The target is 2-oxo-4-hydroxy-4-carboxy-5-ureidoimidazoline decarboxylase from Actinomycetota: MRELPRELSADELAPLFSGRTRLVDELAARDNPLVIAEEVALALPEEDRFAALAAHPRIGERSPEQHGGDTDVLAELARLNEEYERRFGFAFVVFVDGRPREKLLPVLRERLGRTRDQELETGLRELCRIARSRWTRTT

The starting antibody Fv, numbered sequentially along each of VH and VL, is: VH: DVHLQESGPGLVKPSQSLSLTCYVTGYPISYRFISTWIRQFPGNKLEWMGYIIGPDLTNYNPSLKNRISITRDTSKNQFFLKLNSVTAEDTASYYCAASFVKNGYPRQYWGQGTTLTVSS VL: QIVLTQSPAIMSASPGEKVTLTCSASSTVRSSYLYWYQQKPGSSPKLWIYSSSYLASGVPARFSGSGSGTSYSLTISSLEAEDGASYFCHQNTDNSKTFGGGTKLEIK

Predicted starting complex, target first:
Amino acid sequence: MRELPRELSADELAPLFSGRTRLVDELAARDNPLVIAEEVALALPEEDRFAALAAHPRIGERSPEQHGGDTDVLAELARLNEEYERRFGFAFVVFVDGRPREKLLPVLRERLGRTRDQELETGLRELCRIARSRWTRTT
Amino acid sequence: DVHLQESGPGLVKPSQSLSLTCYVTGYPISYRFISTWIRQFPGNKLEWMGYIIGPDLTNYNPSLKNRISITRDTSKNQFFLKLNSVTAEDTASYYCAASFVKNGYPRQYWGQGTTLTVSS
Amino acid sequence: QIVLTQSPAIMSASPGEKVTLTCSASSTVRSSYLYWYQQKPGSSPKLWIYSSSYLASGVPARFSGSGSGTSYSLTISSLEAEDGASYFCHQNTDNSKTFGGGTKLEIK
Repeated sequence: MRELPRELSADELAPLFSGRTRLVDELAARDNPLVIAEEVALALPEEDRFAALAAHPRIGERSPEQHGGDTDVLAELARLNEEYERRFGFAFVVFVDGRPREKLLPVLRERLGRTRDQELETGLRELCRIARSRWTRTT
Repeated sequence: DVHLQESGPGLVKPSQSLSLTCYVTGYPISYRFISTWIRQFPGNKLEWMGYIIGPDLTNYNPSLKNRISITRDTSKNQFFLKLNSVTAEDTASYYCAASFVKNGYPRQYWGQGTTLTVSS
Repeated sequence: QIVLTQSPAIMSASPGEKVTLTCSASSTVRSSYLYWYQQKPGSSPKLWIYSSSYLASGVPARFSGSGSGTSYSLTISSLEAEDGASYFCHQNTDNSKTFGGGTKLEIK
């Protein structure tokens, strides 16, 4: 696994964060961007925090962190993801950490019961964990 | 590709409300869009009016806060502006705009604009 | 509220010249929230430069943006006839999200 870098360009950060968002541009101006990513993300204006999450694919879309599950689990995840996005207006973002998709169902159900402000913060923290994982696991 | 077009009445009497629709074609809108209204006065001064993002998160120019409403209907691929209690000072060209990340890059699309005149 | 001032309101230049347009802010603007728009007569504004220095998609490489704090500029390294337009700066640091008054660039 690779060490976290002292510097990353916006072009290097964009694939880690699923797009060239305001968060990516802000991080590219900083030393140790993956170390401070949560601090920077949570300090963004609300529209930019929202846009950072909106760039992330849903569970079941192409993502290197997601693993297979059976068709009943995938259908339920798709249904709950639609409910999540309808309720909050951004994707359900979770650092999967190798877990099978059926273990994500209770996480998604619990997070559906939270407030938008809670999920904006949680989603951003998870986005940053995903970005660090994408970097450290690249060989 | 993505196209936005404003539609509205063209002429409104003082003290009435104006209602504008932004029609979006070529891409399904979603709660991920920042859906924005901007106007341009005679003399070319531009004013940001407000946006809607997510299901119901709005942000309005403080000068308009008590008169403006922005809403969205993703099933119709449309978003809307309502401006109450208009005066001659509201005569302008009105633009809708949408911002989102597409294929990993920021994109911003504007309509062609529609002129609204407030006159008795 | 951050007021953006663009002077002069009208500027003329010939093809091949280097042109610099300025934008002054009444208080500090973060460079990542400073934008430039190009507008041609009869058309809507188009995002031209974002985060003060990044070119929007399709913008020619002869354009550049720079600045920090309260002073920003848009530069055209070698003016072409198609560059004649009005250019507006825009800030997204405060709730009013203001535009500058614009500079109309006329080609001689």

Every effect comes from comparing predicted interfaces, so structures and outcomes alike are computed rather than measured.

## Mutant 1

VH D56G/VL R30S is predicted to bind more weakly than the starting design, which serves as the template, meaning the best design so far. VH D56 loses its salt bridge to target R116, and VL R30 its bridge to target E26. Serine also removes a positive charge from beside the target's own R30, but that relief apparently does not cover the losses.

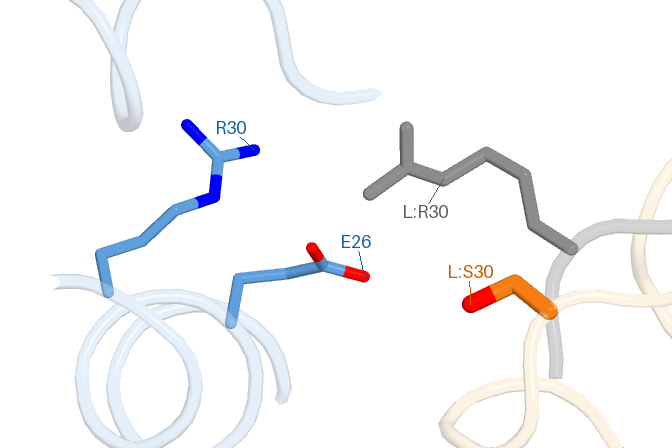
VL R30S beside target E26 and R30, with the old side chain gray, the new one orange and target residues blue. The close-ups each come from a single predicted structure, whose polar contacts are dashed; the text goes by what most predictions agree on, which may be fewer bonds.

## Mutant 2

With VH Y31F/VL Y50I, predicted affinity is essentially unchanged, and the template stays. VH Y31 rests against target E85 and G89, while phenylalanine, lacking the hydroxyl, also reaches A54, F90 and A91. VL position 50 only grazes the target with either side chain. VH P55 gains packing, but VH D56 loses its salt bridge, so gains and losses may cancel.

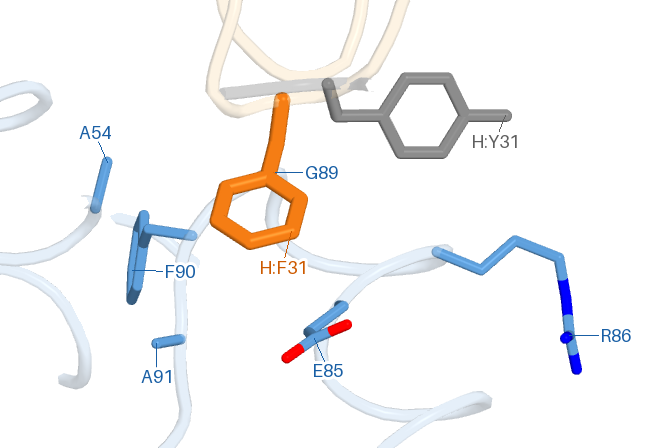
VH Y31F with target A54, E85, G89, F90 and A91.

## Mutant 3

VH T58I/VL N92S is expected to hurt. VH position 58 has no lasting contact before or after, and VL N92 gives up only a faint touch on target E47. Some packing even appears elsewhere, so the contacts do not explain this result.

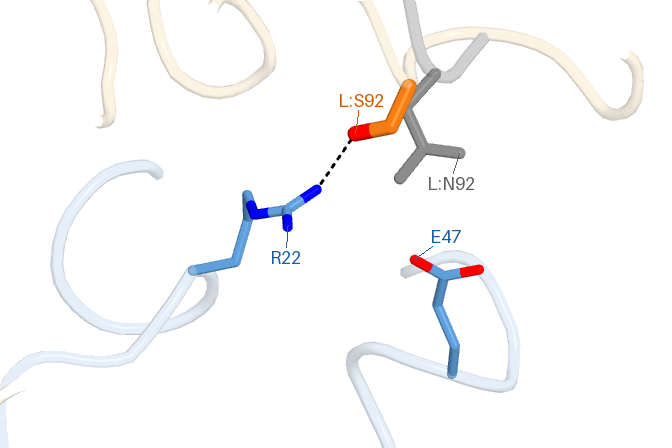
VL N92S near target R22 and E47.

## Mutant 4

VH G54Y/D56G is predicted to destabilize the complex severely. In the template, VH G54 brushes target F50 and G89, and VH D56 pairs with target R116. The mutant cannot be placed reliably, so its contacts are unknown. A bulky ring may not fit where glycine sits, and the second edit removes the charge needed for the salt bridge.

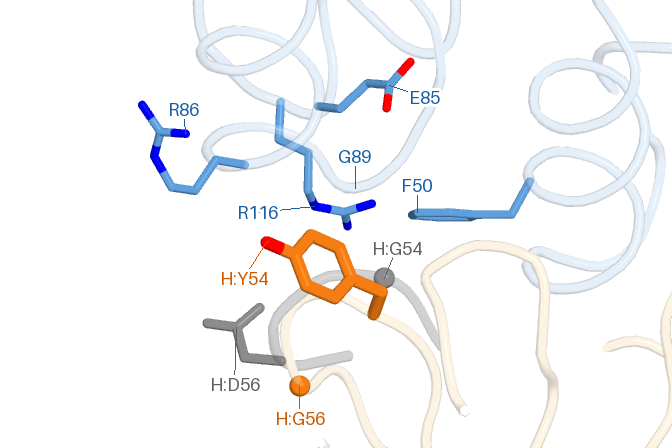
VH G54Y/D56G with target F50, G89 and R116.

## Mutant 5

For VH G104A/VL S32N, the predicted effect is negative. VH A104 keeps glycine's backbone hydrogen bond to target R20. VL N32 still bonds to target E26, but the backbone bond to target R22 disappears, as does the packing of VL Y33 against that arginine. The looser hold on R22 is a plausible cause, though the edits are not tested separately.

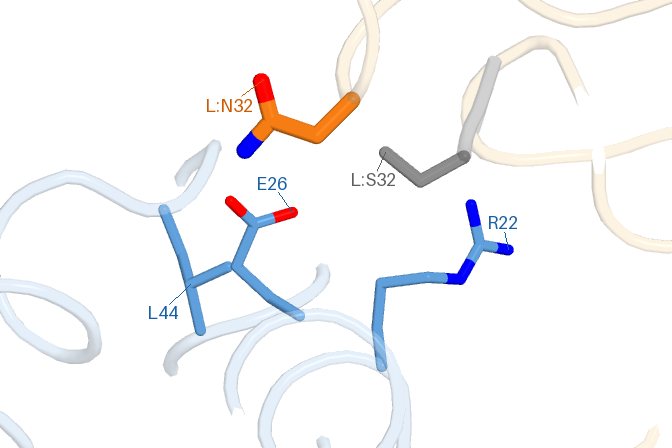
VL S32N with target R22, E26 and L44.

## Mutant 6

VH G54E/D56S is predicted to bind far more weakly. As in mutant 4, no dependable binding arrangement emerges. Serine cannot reproduce the salt bridge to target R116, and glutamate brings bulk and charge close to target F50 and G89. The similar result with such different side chains suggests that losing VH G54 matters, although both mutants also lose VH D56.

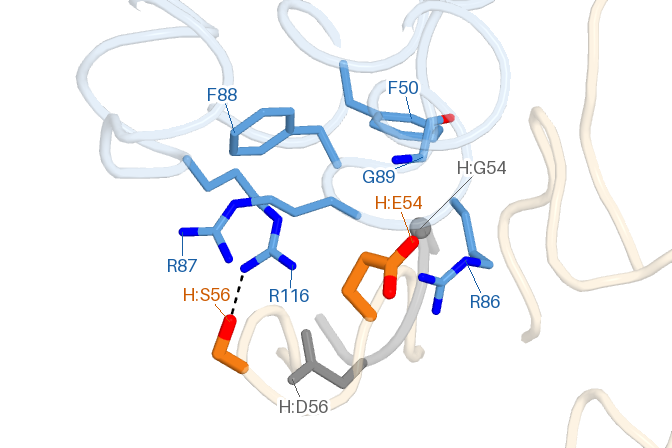
VH G54E/D56S with target F50, F88, G89 and R116.

## Mutant 7

VH N59T/G104Q has a neutral predicted effect and is not kept. VH N59 has only a marginal contact with target E47 to lose. VH Q104 preserves the backbone bond to target R20 and adds packing against G19. A bond between backbones needs no particular side chain, which fits its survival with glycine, alanine and glutamine.

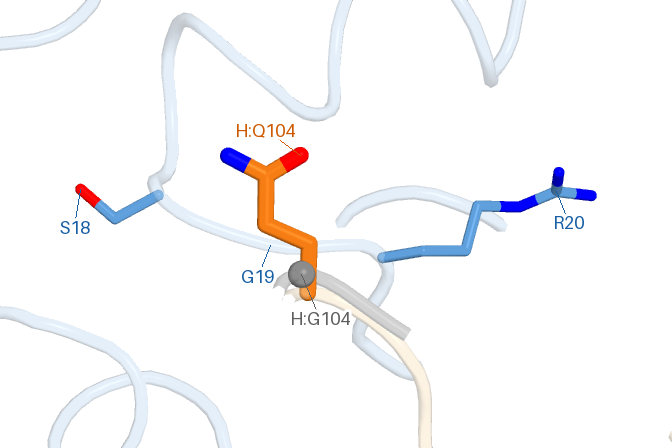
VH G104Q beside target S18, G19 and R20.

## Mutant 8

After the single edit VH Y31K, predicted affinity is lower. Lysine forms a salt bridge with target E85, but gives up the ring's packing against E85 and G89 and sits near the positive target R58. The hydrogen bond from VH Y51 to target E47 also goes. A new charge pair seems a poor trade for an aromatic surface here.

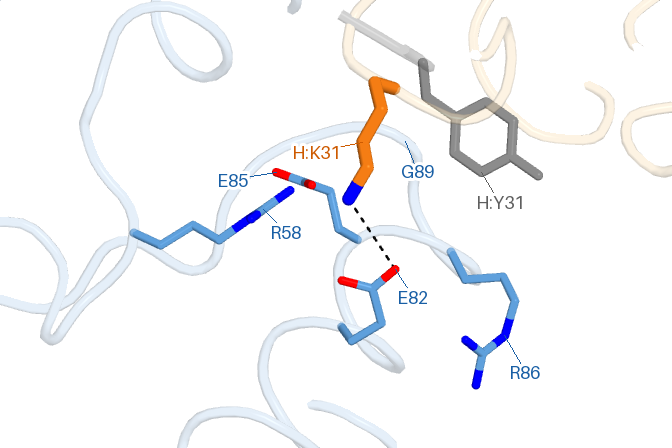
VH Y31K with target R58, E85 and G89.

## Mutant 9

VH Y31F/I34K is predicted to bind more tightly and becomes the template. VH F31 spreads over target A54, E85 and G89 through A91, and VH D56 again loses its salt bridge, as in mutant 2. The new feature is VH K34, which pairs with the acidic target E47 where isoleucine makes no lasting contact. Since mutant 2 is neutral, lysine is the likelier source of the gain, but it is never tested alone.

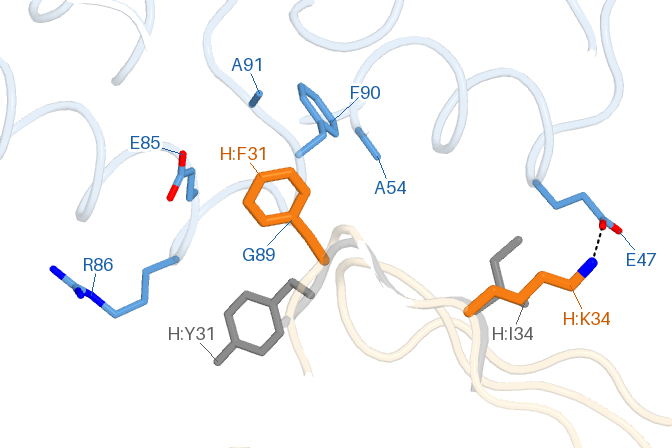
VH Y31F/I34K with target E47, A54, E85 and G89 through A91.

## Mutant 10

VH G54V is predicted to destabilize the complex. Glycine brushes target G89, and valine adds only glancing contacts with F88 and R116. Meanwhile VH F31 loses its packing against target A54, G89 and F90, and VH R32 meets both target E85 and the like-charged R58. This isolated edit suggests that a side chain at VH position 54 disturbs the fit of its neighbors.

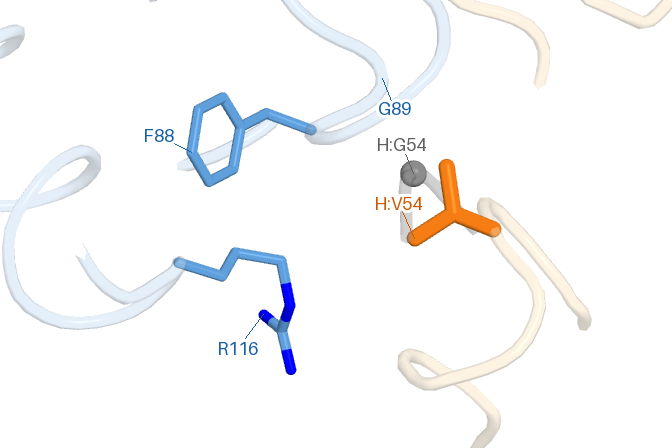
VH G54V near target F88, G89 and R116, with the old binder overlaid on the new pose.

## Mutant 11

The edits VH L57K/P106K are expected to hurt. VH K57 turns leucine's packing against target E46 into a salt bridge and still touches F50. However, VH K106 hardly reaches target R20, against which proline lies, and VL Y33 loses its hydrogen bond to target D48. A flexible, positive side chain is probably a poor partner for that arginine, though either edit could be responsible.

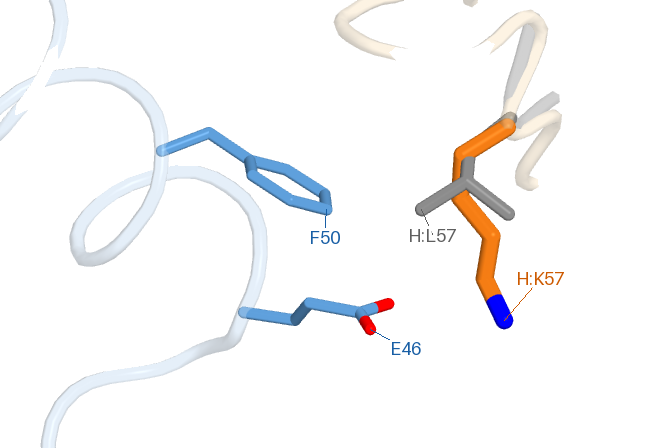
VH L57K beside target E46 and F50.

## Mutant 12

With VH I53F, predicted affinity is higher, and the edit joins the template. Isoleucine contacts target E47 and F50, and phenylalanine keeps both while extending to A51. The larger hydrophobic side chain probably covers this helix face more fully. Packing also appears between VH K34 and target E47, VH Y105 and target R20, and VL Y54 and target D25.

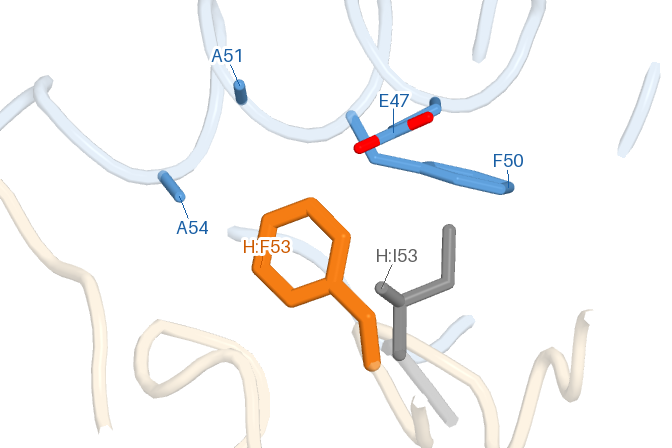
VH I53F with target E47, F50, A51 and A54.

## Mutant 13

For VH F31Q/VL Y54D, the predicted effect is strongly negative. Of the patch covered by VH F31, glutamine retains only target G89. VL Y54 lies against target A10, R20 and D25, whereas aspartate forms a salt bridge with R20 but sits near the negative D25. Lost aromatic packing and charge repulsion may both contribute.

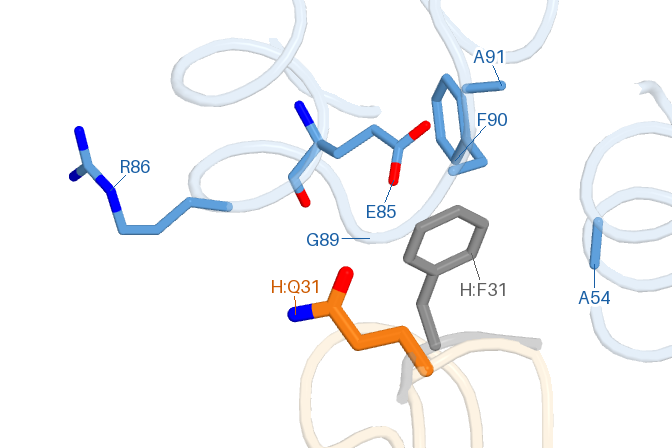
VH F31Q with target E85, G89, F90 and A91.

## Mutant 14

VH F31S/F53R is predicted to bind much more weakly, and its position on the target is too uncertain to assign contacts. The edits remove the rings that cover target E85 and G89 through A91 on one side, and E47, F50 and A51 on the other. A small polar residue and a charged one presumably cannot replace that packing.

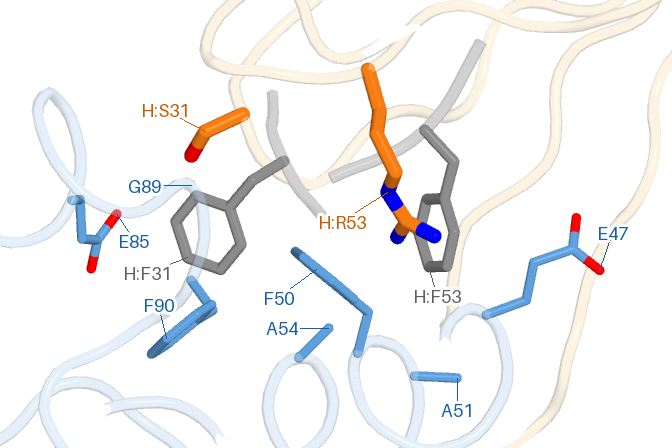
VH F31S/F53R with target E47, F50, A51, E85, G89 and F90.

## Mutant 15

VH G54H/VL S51G is expected to hurt substantially. Histidine settles against target G89, but neighboring VH P55 loses contact with target F50 and G89. In VL, glycine removes the serine's hydrogen bond and packing with target D25. Crowding at VH position 54 again looks plausible, though its share cannot be separated from that of the lost bond.

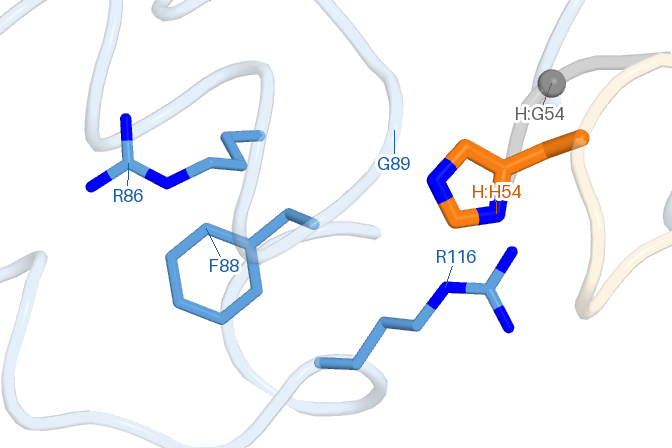
VH G54H near target R86, F88, G89 and R116.

## Mutant 16

With VH R32V alone, predicted affinity is far lower. Arginine donates hydrogen bonds to the backbone of target A54 and H56, where a helix runs into a loop. Valine still touches A54, but its short, nonpolar side chain cannot make those bonds, which likely accounts for much of the loss.

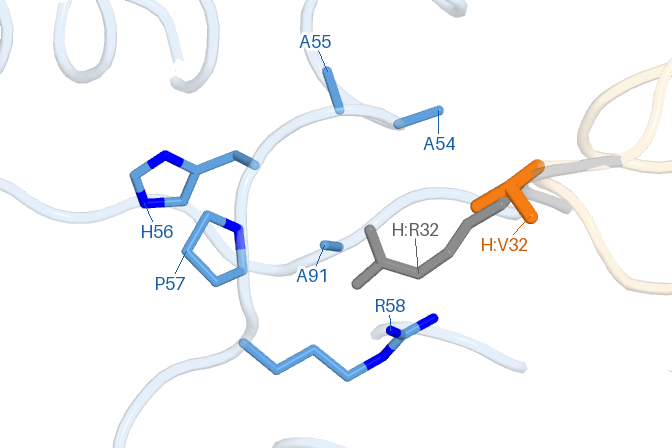
VH R32V with target A54 through R58 and A91.

## Mutant 17

VH P55V/VL Y54T is predicted to stabilize the complex, and both edits are kept. VH V55 retains target G89 and exchanges proline's contacts with F50 and R116 for R86. VL T54 gives up target A10 and D25 but stays against R20 and adds a hydrogen bond to it. That bond may help, but with packing also lost, the contacts do not clearly explain the gain or assign it to either edit.

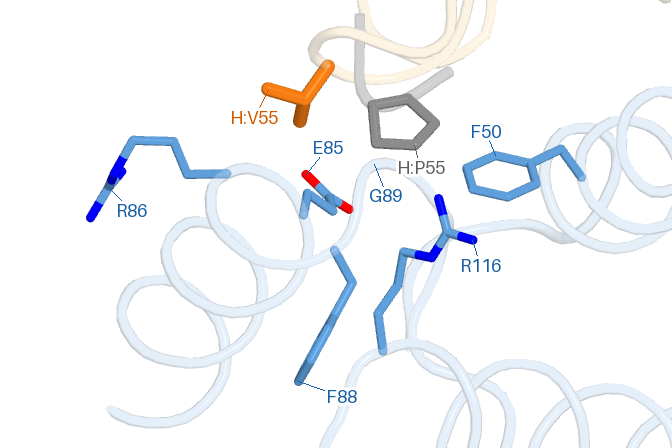
VH P55V with target F50, R86, G89 and R116.

## What the target wants

The best design carries VH Y31F/I34K/I53F/P55V and VL Y54T, and is predicted to bind far more tightly than the start: VH: DVHLQESGPGLVKPSQSLSLTCYVTGYPISFRFKSTWIRQFPGNKLEWMGYIFGVDLTNYNPSLKNRISITRDTSKNQFFLKLNSVTAEDTASYYCAASFVKNGYPRQYWGQGTTLTVSS VL: QIVLTQSPAIMSASPGEKVTLTCSASSTVRSSYLYWYQQKPGSSPKLWIYSSSTLASGVPARFSGSGSGTSYSLTISSLEAEDGASYFCHQNTDNSKTFGGGTKLEIK

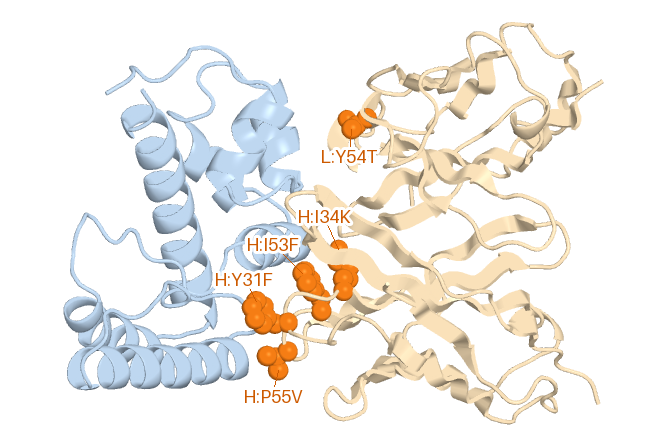
The final complex, with the target pale blue, the binder pale orange and side chains that differ from the start as orange spheres.

The predictions favor aromatic side chains at VH 31, against target E85 and the G89 to A91 loop, and at VH 53, against target F50 and A51. They favor arginine at VH 32 for bonding to the target backbone and, less certainly, lysine at VH 34, which joins VH Y51 and VL K97 around target E47. Valine at VH 55 and threonine at VL 54 are favored as a pair.

Along the target's charged stretch from R20 to E26, the best model keeps VL R30 and S32 on E26, VL S32, Y33 and Y35 on R22, and VH P106 and the VH 104 backbone on R20. The predictions argue against replacing VH G54, stripping these polar contacts, or trading good packing for a salt bridge that puts the new charge beside one of the same sign.